# Antibody Fv mutants against ribosomal protein uS15c

The target was small ribosomal subunit protein uS15c from Polypodiidae: MKEHKPIQEYISDKKKNTGFTASQIFYLSDRVLKLTSHLQIHTKDYSSQIGLWKLLGRRKKLLAYIYKRNTGLFRRIVKDLGLRGLKNV

The starting binder was an antibody Fv: VH: EVQLLESGGGLVQPGGSLRLSCAASGFLFGLFGMSWVRQAPGKGLEWVSSIDTDGDSIYYADSVKGRFTISRDNSKNTLYLQMNSLRAEDTAVYYCARSTETSFGYSSGFGVWGQGTTVTVSS VL: QAVLTQPASLSASPGASASLTCTLRSGLKVGDNNIYWYQQKPGSPPQYLLRYGSYSIKQQGSGVPSRFSGSKDASANAGILLISGLQSEDEADYYCMIQHSDDDVFGGGTKLTVL

A model of the two together, with the target as the first chain:
Amino acid sequence: MKEHKPIQEYISDKKKNTGFTASQIFYLSDRVLKLTSHLQIHTKDYSSQIGLWKLLGRRKKLLAYIYKRNTGLFRRIVKDLGLRGLKNV
Amino acid sequence: EVQLLESGGGLVQPGGSLRLSCAASGFLFGLFGMSWVRQAPGKGLEWVSSIDTDGDSIYYADSVKGRFTISRDNSKNTLYLQMNSLRAEDTAVYYCARSTETSFGYSSGFGVWGQGTTVTVSS
Amino acid sequence: QAVLTQPASLSASPGASASLTCTLRSGLKVGDNNIYWYQQKPGSPPQYLLRYGSYSIKQQGSGVPSRFSGSKDASANAGILLISGLQSEDEADYYCMIQHSDDDVFGGGTKLTVL
């Protein structure tokens, strides 16, 4: 199953404490996608807008953590998520 | 309804300048990365530049580095492209594009496109 | 060598399927890249169709029919856009795209003709 392979490779990275953080980033990214799709339809759902802001902030912090500890893993994660770059650290 | 509306195109001589604007509506502009993509007459698509949600991360195609400046004003829901030292090869339709998802400091593809504004660089 | 290569044209009959390929140059692996697909009809701006990723990303564009789907062929090092049940309105130019370093890079496009 191709979908399972990328997550397993992140978890099995030799810096194991970054593997748990990577799993959290992918989990948050799934939630970001769902909430973004919801808000394209329900544009005035302000409660969900606040929730989206919080999820994005949490993901940004976790990505910054990975960047400082394992730059190679960071680059792979952002590429797989279709993201580009990081704000200044 | 989500809309992107470009303006500021026109005819300009080589070496001249133009400033393109893209007015955004129907979505939370500050949560999306924005981009410019161009298409020369009869040619394919070429990415020009991207800017993250805050303006902190900016990327340019090599063909425009040093000549073009992307910026945004989130209080006005507007994306800009300042084009200086224009050349004949810059002749194209310029499209404003929004990322496919909220990216908050990141960009991810081109999910919504404007109608484009035409830039012609000719003597 | 171009980063992405697409055939210039493809023809298929109404009701059939079309398989549009987007081949990455050597040194890049299709398995490591999200492949974005765009449709452009004459006189119109491009429209986002879908992306097909290495992590469970399956994001169809708004209003894009389910008969449009993406896949990857690792042996050919290519992304594939499959259009099943072809209709006359599917006649258009189709572009693939990847993020390569700090750049977004398009293929040259494929003109699909529905005969």
């Amino acid at each position: 199953m191709k979908e399972h392979k990328p997550i397993q490779e992140y978890i099995s990275d030799k810096k194991k404490n970054t593997g748990f953080t990577a799993s959290q980033i992918f989990y948050l990214s799934d939630r970001v996608l769902k909430l973004t799709s919801h808000l394209q339809i329900h544009t005035k759902d302000y409660s969900s807008q606040i929730g989206l802001w919080k999820l994005l902030g949490r993901r940004k912090k976790l990505l910054a953590y990975i960047y400082k500890r394992n730059t190679g893993l960071f680059r792979r994660i952002v590429k797989d998520l279709g993201l580009r770059g990081l704000k200044n650290v | 309804e989500v809309q992107l509306l470009e303006s500021g195109g026109g005819l300009v001589q080589p070496g001249g300048s133009l400033r393109l604007s893209c007015a955004a509506s129907g979505f939370l502009f500050g949560l999306f990365g924005m981009s410019w993509v161009r298409q020369a007459p009869g040619k394919g698509l070429e990415w020009v530049s991207s800017i993250d949600t805050d303006g902190d991360s900016i990327y340019y195609a090599d063909s425009v580095k040093g000549r073009f400046t992307i910026s945004r004003d989130n209080s006005k829901n507007t994306l800009y492209l300042q084009m200086n030292s224009l050349r004949a090869e810059d002749t194209a339709v310029y499209y404003c594009a929004r990322s496919t998802e909220t990216s908050f400091g990141y960009s991810s593809g081109f999910g919504v496109w404007g109608q484009g504004t035409t830039v012609t660089v000719s003597s | 060598q171009a980063v992405l290569t697409q055939p210039a044209s493809l023809s298929a009959s109404p009701g059939a399927s079309a398989s549009l390929t987007c081949t990455l140059r050597s040194g890049l692996k299709v398995g490591d890249n999200n492949i974005y697909w765009y449709q452009q009809k004459p006189g119109s701006p491009p429209q986002y169709l879908l992306r097909y990723g290495s992590y469970s990303i399956k994001q169809q564009g708004s209003g894009v029919p389910s008969r449009f789907s993406g896949s990857k062929d690792a042996s050919a090092n290519a992304g594939i856009l499959l259009i099943s049940g072809l209709q006359s309105e599917d006649e258009a130019d189709y572009y693939c795209m990847i993020q390569h370093s700090d750049d977004d890079v398009f293929g040259g496009g494929t003109k699909l003709t529905v005969l």

Residues are numbered sequentially along each chain. All structures and binding effects here were computed, and experiments might show something different.

The site combined a helical face, including target Leu33, Thr36, Trp53 and Leu56, with a stretch from target Lys79 to Lys87, where a helix ran out into a loop. Heavy-chain CDR-H1 and CDR-H3 lay against the helical face. Light-chain CDR-L1 and CDR-L2 met the helix end, while both chains contacted target Arg84 in the loop.

## CDR-H3 and the light-chain loops

The double mutant heavy-chain Ser107Val/light-chain Gln99Leu left predicted binding about the same. Both original residues only grazed the target, whereas Val107 packed against target Leu83 and Leu99 against target Arg84. Light-chain Asn34, however, lost its hydrogen bond to the target Lys79 backbone. The added nonpolar contact brought no net benefit, and the starting design remained the reference, the best design so far.

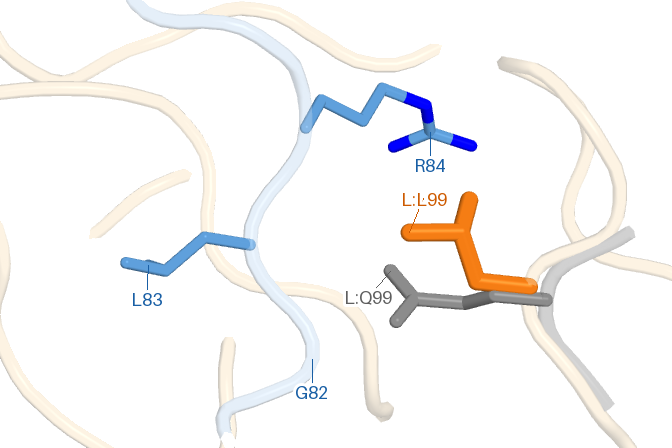
Light-chain Gln99Leu beside target Gly82, Leu83 and Arg84, with the old side chain gray, the new one orange and target residues blue. These views use one predicted model apiece and draw its polar contacts as dashes; some don't hold up in repeat predictions, and the text doesn't count them.

Heavy-chain Thr102Ser/light-chain Gln99Trp was predicted to strengthen binding greatly and became the reference. Ser102 kept threonine's hydrogen bond to target Thr36. The broad Trp99 ring lay against target Lys79, Gly82, Leu83 and Arg84, which glutamine had only brushed, and its backbone hydrogen-bonded to Lys79. Heavy-chain Ser108 and light-chain Tyr55 and Ser56 gained packing, although light-chain Asn34 again lost its Lys79 bond. Fuller coverage of the loop may have helped, but neither mutation was made alone.

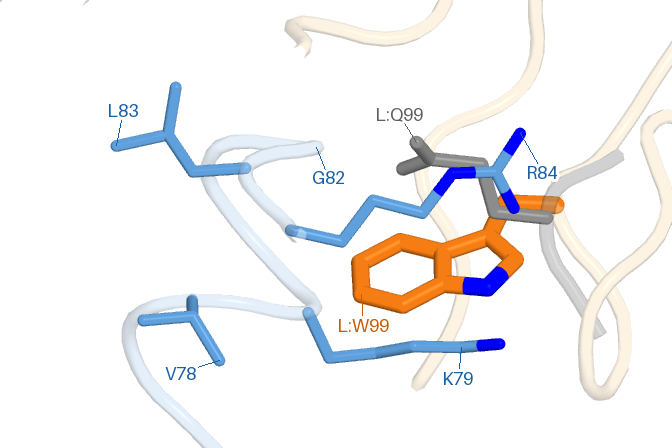
Light-chain Gln99Trp with target Val78, Lys79, Gly82, Leu83 and Arg84.

Light-chain Ile57Val made little difference to predicted binding and was not kept. Isoleucine had rested on target Ser29, Asp30 and Leu33, while the shorter valine met target Leu81. Light-chain Ser56 lost its hold on target Asp80, and heavy-chain Asp56 gained a salt bridge to target Lys87, so gains and losses may have balanced.

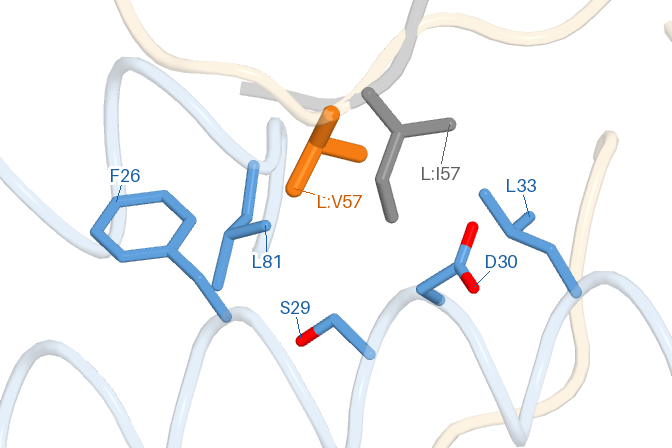
Light-chain Ile57Val among target Phe26, Ser29, Asp30, Leu33 and Leu81.

Light-chain His100Gly was predicted to weaken binding and was dropped. Histidine had only skimmed target Lys79, and glycine made no lasting contact. Elsewhere, light-chain Ser56 lost contacts with target Phe26 and Asp80, and heavy-chain Asp52 lost a salt bridge to target Lys87. Flexible glycine may have loosened CDR-L3, an indirect effect.

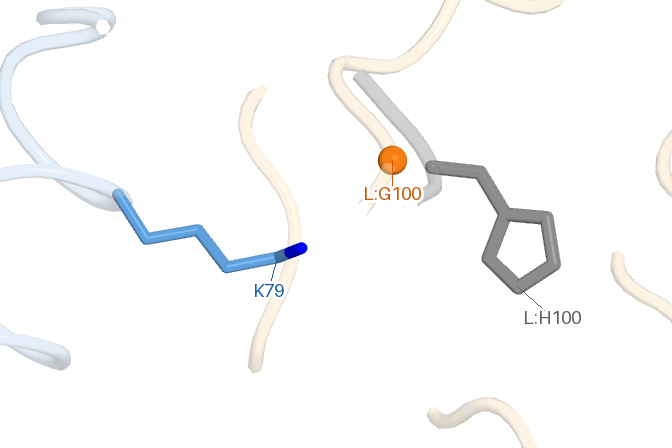
Light-chain His100Gly near target Lys79.

With light-chain Trp99Glu, predicted binding was essentially unchanged, and the reference kept tryptophan. Glutamate gave up the ring's broad contact but packed against target Arg84 and formed a salt bridge with it. Charge pairing may have replaced the lost packing, or heavy-chain Ser102 may have supplied much of the earlier gain.

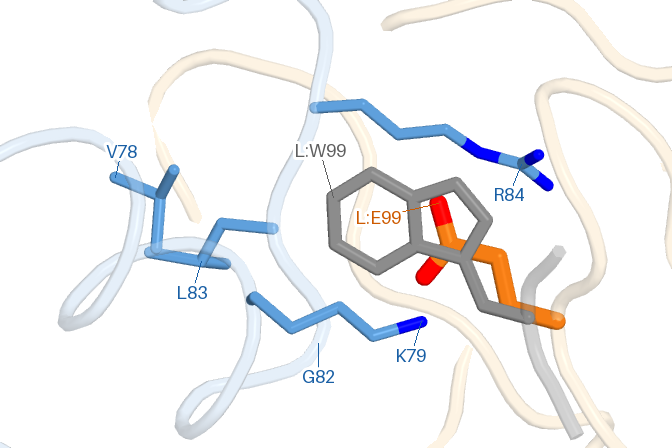
Light-chain Trp99Glu with target Lys79, Gly82, Leu83 and Arg84.

Heavy-chain Ser102Thr/Ser108Lys was predicted to weaken binding severely and was discarded. In the reference, Ser102 hydrogen-bonded to target Thr36, and Ser108 sat against target Gly82, bonding to its backbone. The mutant could not be placed reliably on the target, so its contacts were unknown. Since the starting design had accommodated Thr102, suspicion fell on a long, charged lysine in a tight space, though it was not tested alone.

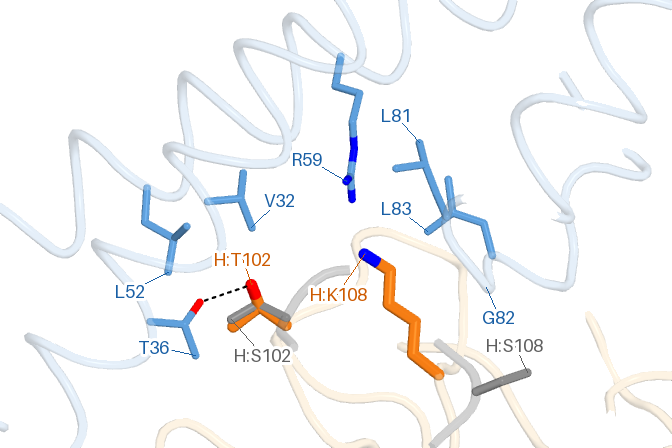
Heavy-chain Ser102Thr/Ser108Lys with target residues including Thr36, Leu52 and Gly82.

## Around target Arg84 and out to CDR-L1

A large weakening of binding was predicted for heavy-chain Tyr59Phe/light-chain Asp104Thr, which was not kept. Phe59 still packed against target Arg84, but Thr104 hardly reached the arginine with which aspartate had formed a salt bridge. Heavy-chain salt bridges to target Arg59 and Lys87 also disappeared, despite new hydrogen bonds elsewhere. Losing the negative charge was a plausible cause, although the missing tyrosine hydroxyl could have contributed.

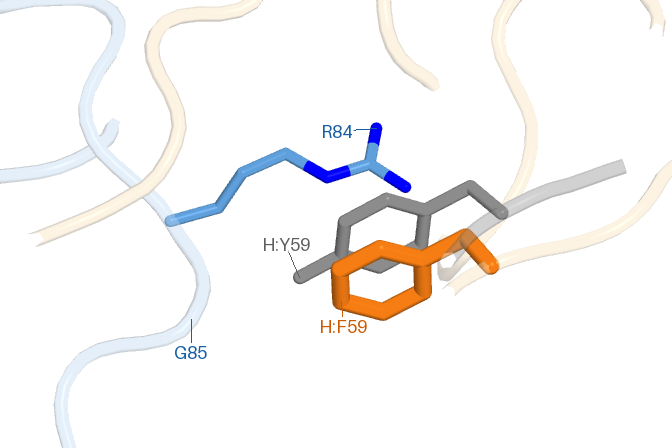
Heavy-chain Tyr59Phe beside target Arg84 and Gly85.

Heavy-chain Glu101Leu/Tyr106Asn was predicted to weaken binding, so the reference stood. Leu101 preserved packing against target Leu33 but could not replace glutamate's salt bridge to target Arg59. Asn106 retained tyrosine's backbone hydrogen bond and contact with target Arg84, while heavy-chain contacts with target Lys87 fell away. Either the lost charge or the lost aromatic surface could have been responsible.

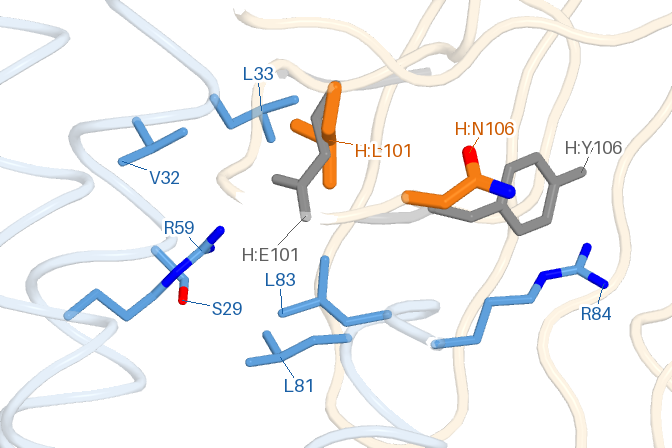
Heavy-chain Glu101Leu/Tyr106Asn with target residues including Leu33, Arg59 and Arg84.

Light-chain Lys29Ser had no clear effect on predicted binding and was set aside. Neither side chain at this CDR-L1 position engaged the target consistently, which probably explained the tolerance. Only the packing of light-chain Ser56 against target Asp80 was lost.

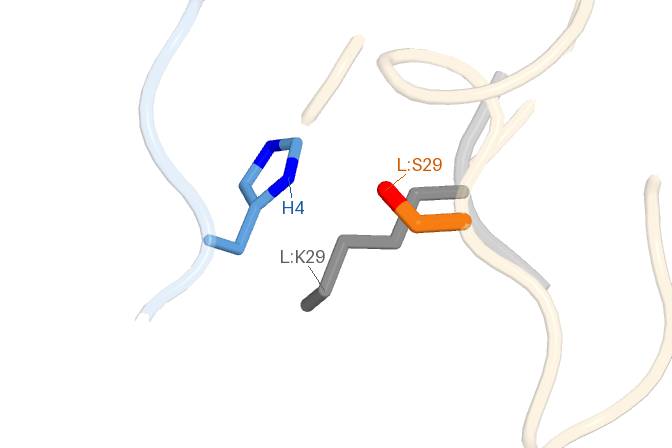
Light-chain Lys29Ser with target His4.

For heavy-chain Tyr106Leu/light-chain Asp104Gly, binding was predicted to weaken sharply, and the reference was retained. Both original residues had held target Arg84, tyrosine through packing and a backbone hydrogen bond, aspartate through a salt bridge. No dependable bound arrangement emerged for the mutant. Both mutants lacking light-chain Asp104 had now fared very poorly, suggesting that its charge mattered, though each carried another mutation.

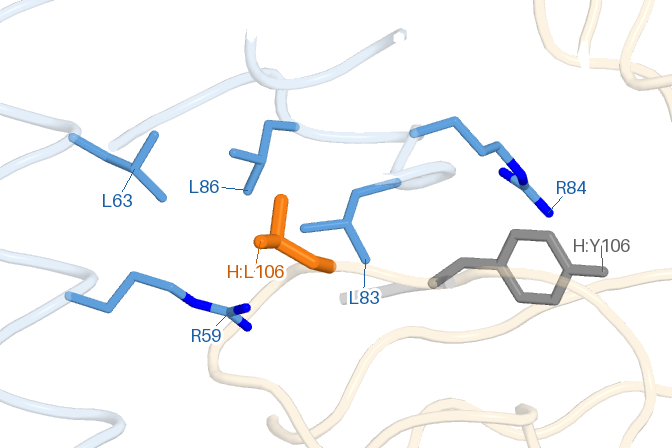
Heavy-chain Tyr106Leu among target Arg59, Leu63, Leu83, Arg84 and Leu86.

## CDR-H3 between helix and loop

Heavy-chain Ser108Thr was predicted to strengthen binding and was carried into the reference. Threonine preserved serine's packing and hydrogen bonds at target Gly82 and added a hydrogen bond to target Arg84. Light-chain Tyr55 gained a backbone bond to target Asp80, while light-chain Asp32 lost its bond to target His4. The extra methyl group may have steadied the hydroxyl in a useful orientation without crowding the loop.

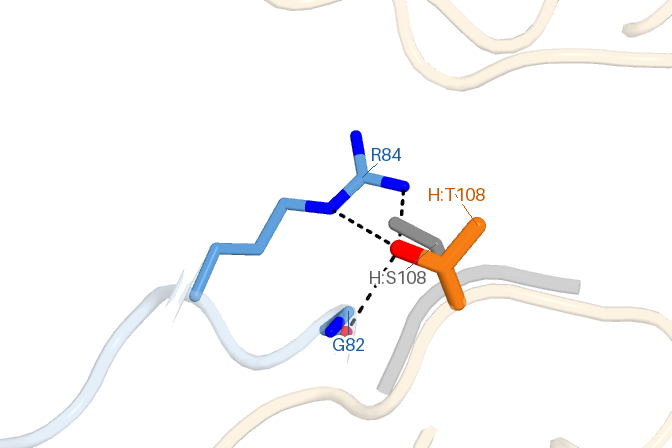
Heavy-chain Ser108Thr beside target Gly82 and Arg84.

Heavy-chain Phe104Asp/Tyr106Asn weakened predicted binding and was dropped. Phenylalanine had spanned target Trp53, Leu56 and Lys60, whereas aspartate reached only Lys60. Asn106 kept the backbone bond to target Arg84 but lost tyrosine's packing there, and heavy-chain Thr108 exchanged its Arg84 hydrogen bond for simple contact. Small polar groups seemed poor substitutes for these rings, although their separate costs were unresolved.

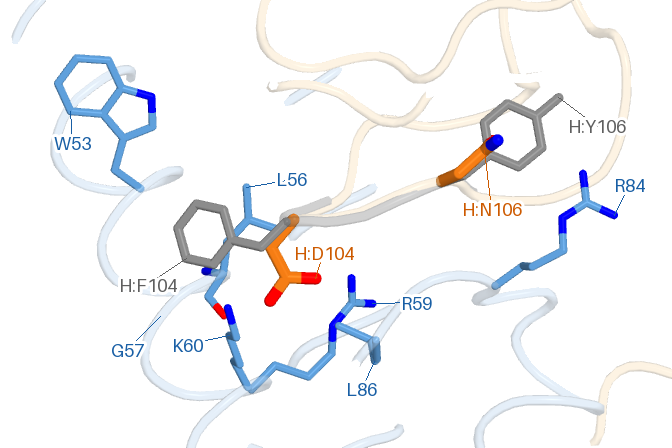
Heavy-chain Phe104Asp/Tyr106Asn with target residues including Trp53, Leu56, Lys60 and Arg84.

Made alone, heavy-chain Ser107Val was predicted to leave binding much as it was, and serine stayed. Both residues merely brushed target Leu81, Gly82 and Leu83, so a more hydrophobic side chain apparently had little to gain. Heavy-chain Phe104 lost contact with target Lys60 at no evident cost.

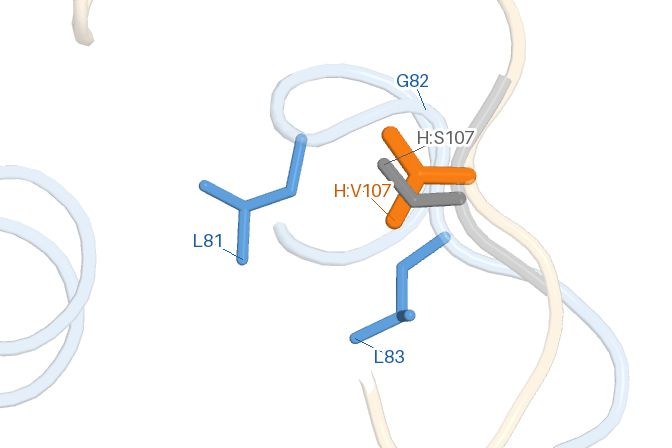
Heavy-chain Ser107Val near target Leu81, Gly82 and Leu83.

## Around target Gly85 and the interface rim

Heavy-chain Asp52Asn, in CDR-H2, was predicted to strengthen binding, and this mutant became the reference. Aspartate had scarcely touched target Gly85, but asparagine hydrogen-bonded to its backbone. An amide can donate a hydrogen bond to a backbone carbonyl, which a carboxylate cannot, and that probably favored asparagine at nearly the same size.

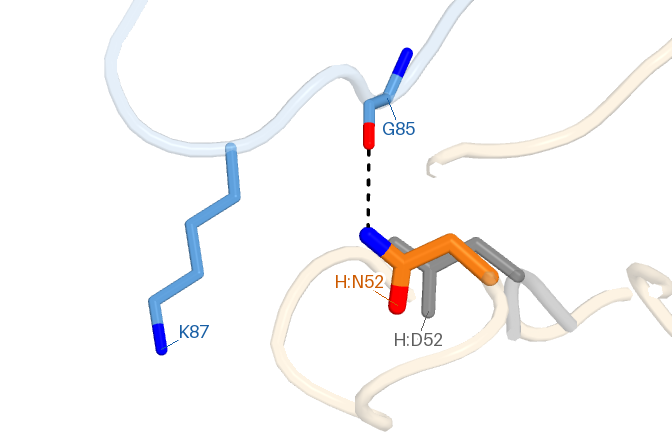
Heavy-chain Asp52Asn beside target Gly85 and Lys87.

Light-chain Asp32Tyr produced no appreciable change in predicted binding and was not adopted. Aspartate had grazed target Lys79, and tyrosine also reached target Glu3, His4 and Arg76, all just as lightly. The ring apparently found no surface to settle against.

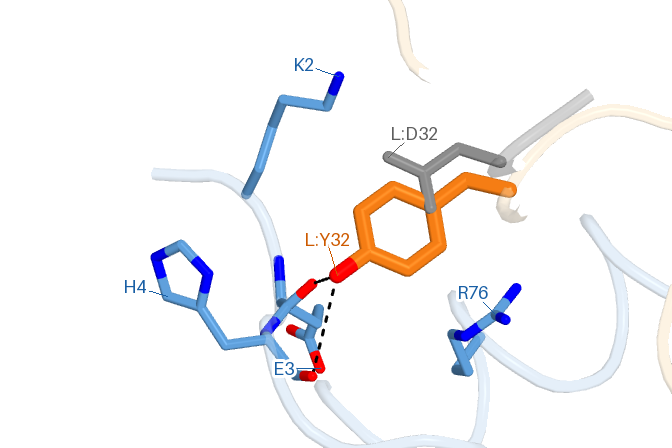
Light-chain Asp32Tyr near target Lys2, Glu3, His4 and Arg76.

Heavy-chain Gly105Tyr was predicted to weaken binding, so glycine stayed. Glycine had lain lightly against target Arg84, Gly85 and Leu86. Tyrosine packed against target Lys60 and Leu86, but the bond from heavy-chain Asn52 to target Gly85 disappeared. The added bulk may have displaced the target loop, costing more than the new packing returned.

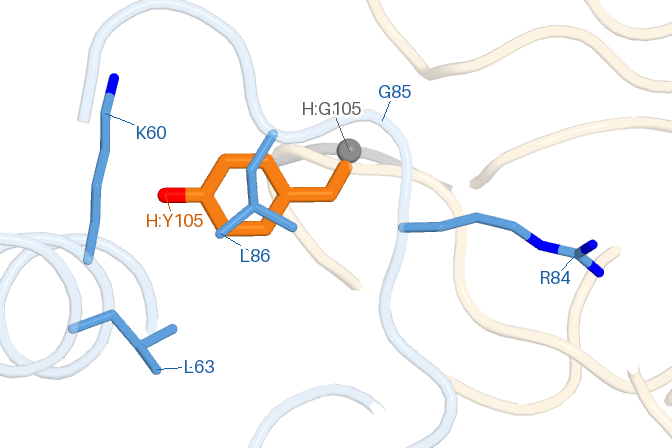
Heavy-chain Gly105Tyr among target Lys60, Leu63, Arg84, Gly85 and Leu86.

Heavy-chain Tyr59Gln/Gly105His also weakened predicted binding and was discarded. Gln59 lost tyrosine's packing against target Arg84 and its hydrogen bond to the target Gly85 backbone. His105 gained packing against target Leu86, while heavy-chain Thr108 lost its Arg84 bond. This fitted crowding at heavy-chain position 105, though removing Tyr59 could equally have mattered.

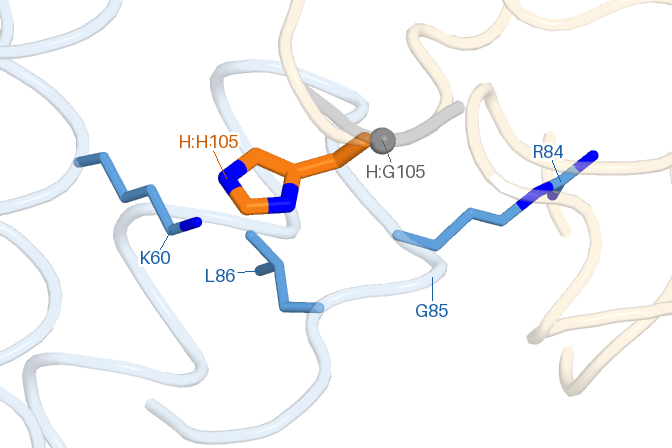
Heavy-chain Gly105His with target Lys60, Arg84, Gly85 and Leu86.

Heavy-chain Leu28Gln left predicted binding about level and was not kept. Both side chains at this CDR-H1 position rested against target Gln49, suggesting that the contact did not require a hydrophobic residue. Heavy-chain Ser102 traded a hydrogen bond to target Thr36 for packing against target Leu52.

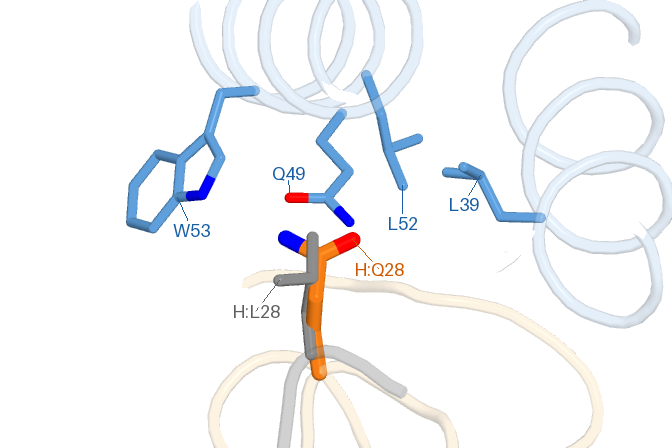
Heavy-chain Leu28Gln near target Leu39, Gln49, Leu52 and Trp53.

## The whole interface

The best design carried heavy-chain Asp52Asn/Thr102Ser/Ser108Thr and light-chain Gln99Trp, and was predicted to bind far more strongly than the start.

Its sequence was: VH: EVQLLESGGGLVQPGGSLRLSCAASGFLFGLFGMSWVRQAPGKGLEWVSSINTDGDSIYYADSVKGRFTISRDNSKNTLYLQMNSLRAEDTAVYYCARSTESSFGYSTGFGVWGQGTTVTVSS VL: QAVLTQPASLSASPGASASLTCTLRSGLKVGDNNIYWYQQKPGSPPQYLLRYGSYSIKQQGSGVPSRFSGSKDASANAGILLISGLQSEDEADYYCMIWHSDDDVFGGGTKLTVL

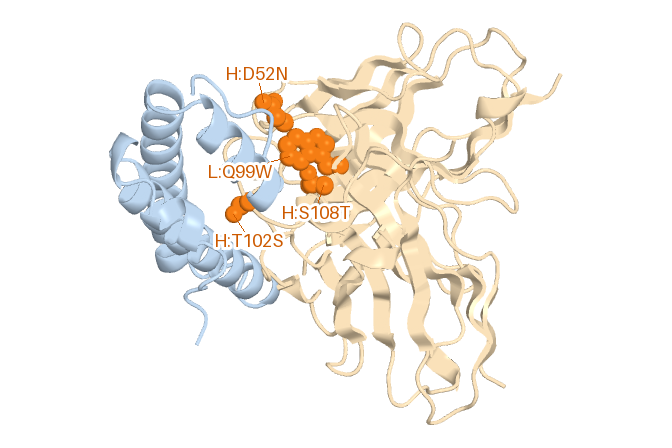
The final complex, with the target pale blue, the binder pale orange and side chains that differ from the start as orange spheres.

The predictions favored a binder that hydrogen-bonded to the target backbone at Gly82 and Gly85 while surrounding Arg84. The clearest preferences were heavy-chain threonine at 108, asparagine at 52 and glycine at 105. Paired mutations gave less certain support to acidic residues at light-chain 104 and heavy-chain 101, tyrosines at heavy-chain 59 and 106, and heavy-chain Phe104 over the hydrophobic helical patch. Heavy-chain Ser102 worked well with either tryptophan or glutamate at light-chain 99.

The predictions disfavored rings at heavy-chain 105, glycine at light-chain 100 and, probably, lysine at heavy-chain 108. Mutations at heavy-chain 28 and 107 and light-chain 29, 32 and 57 offered little, and extra packing was no benefit when the polar network around the target loop was lost in exchange.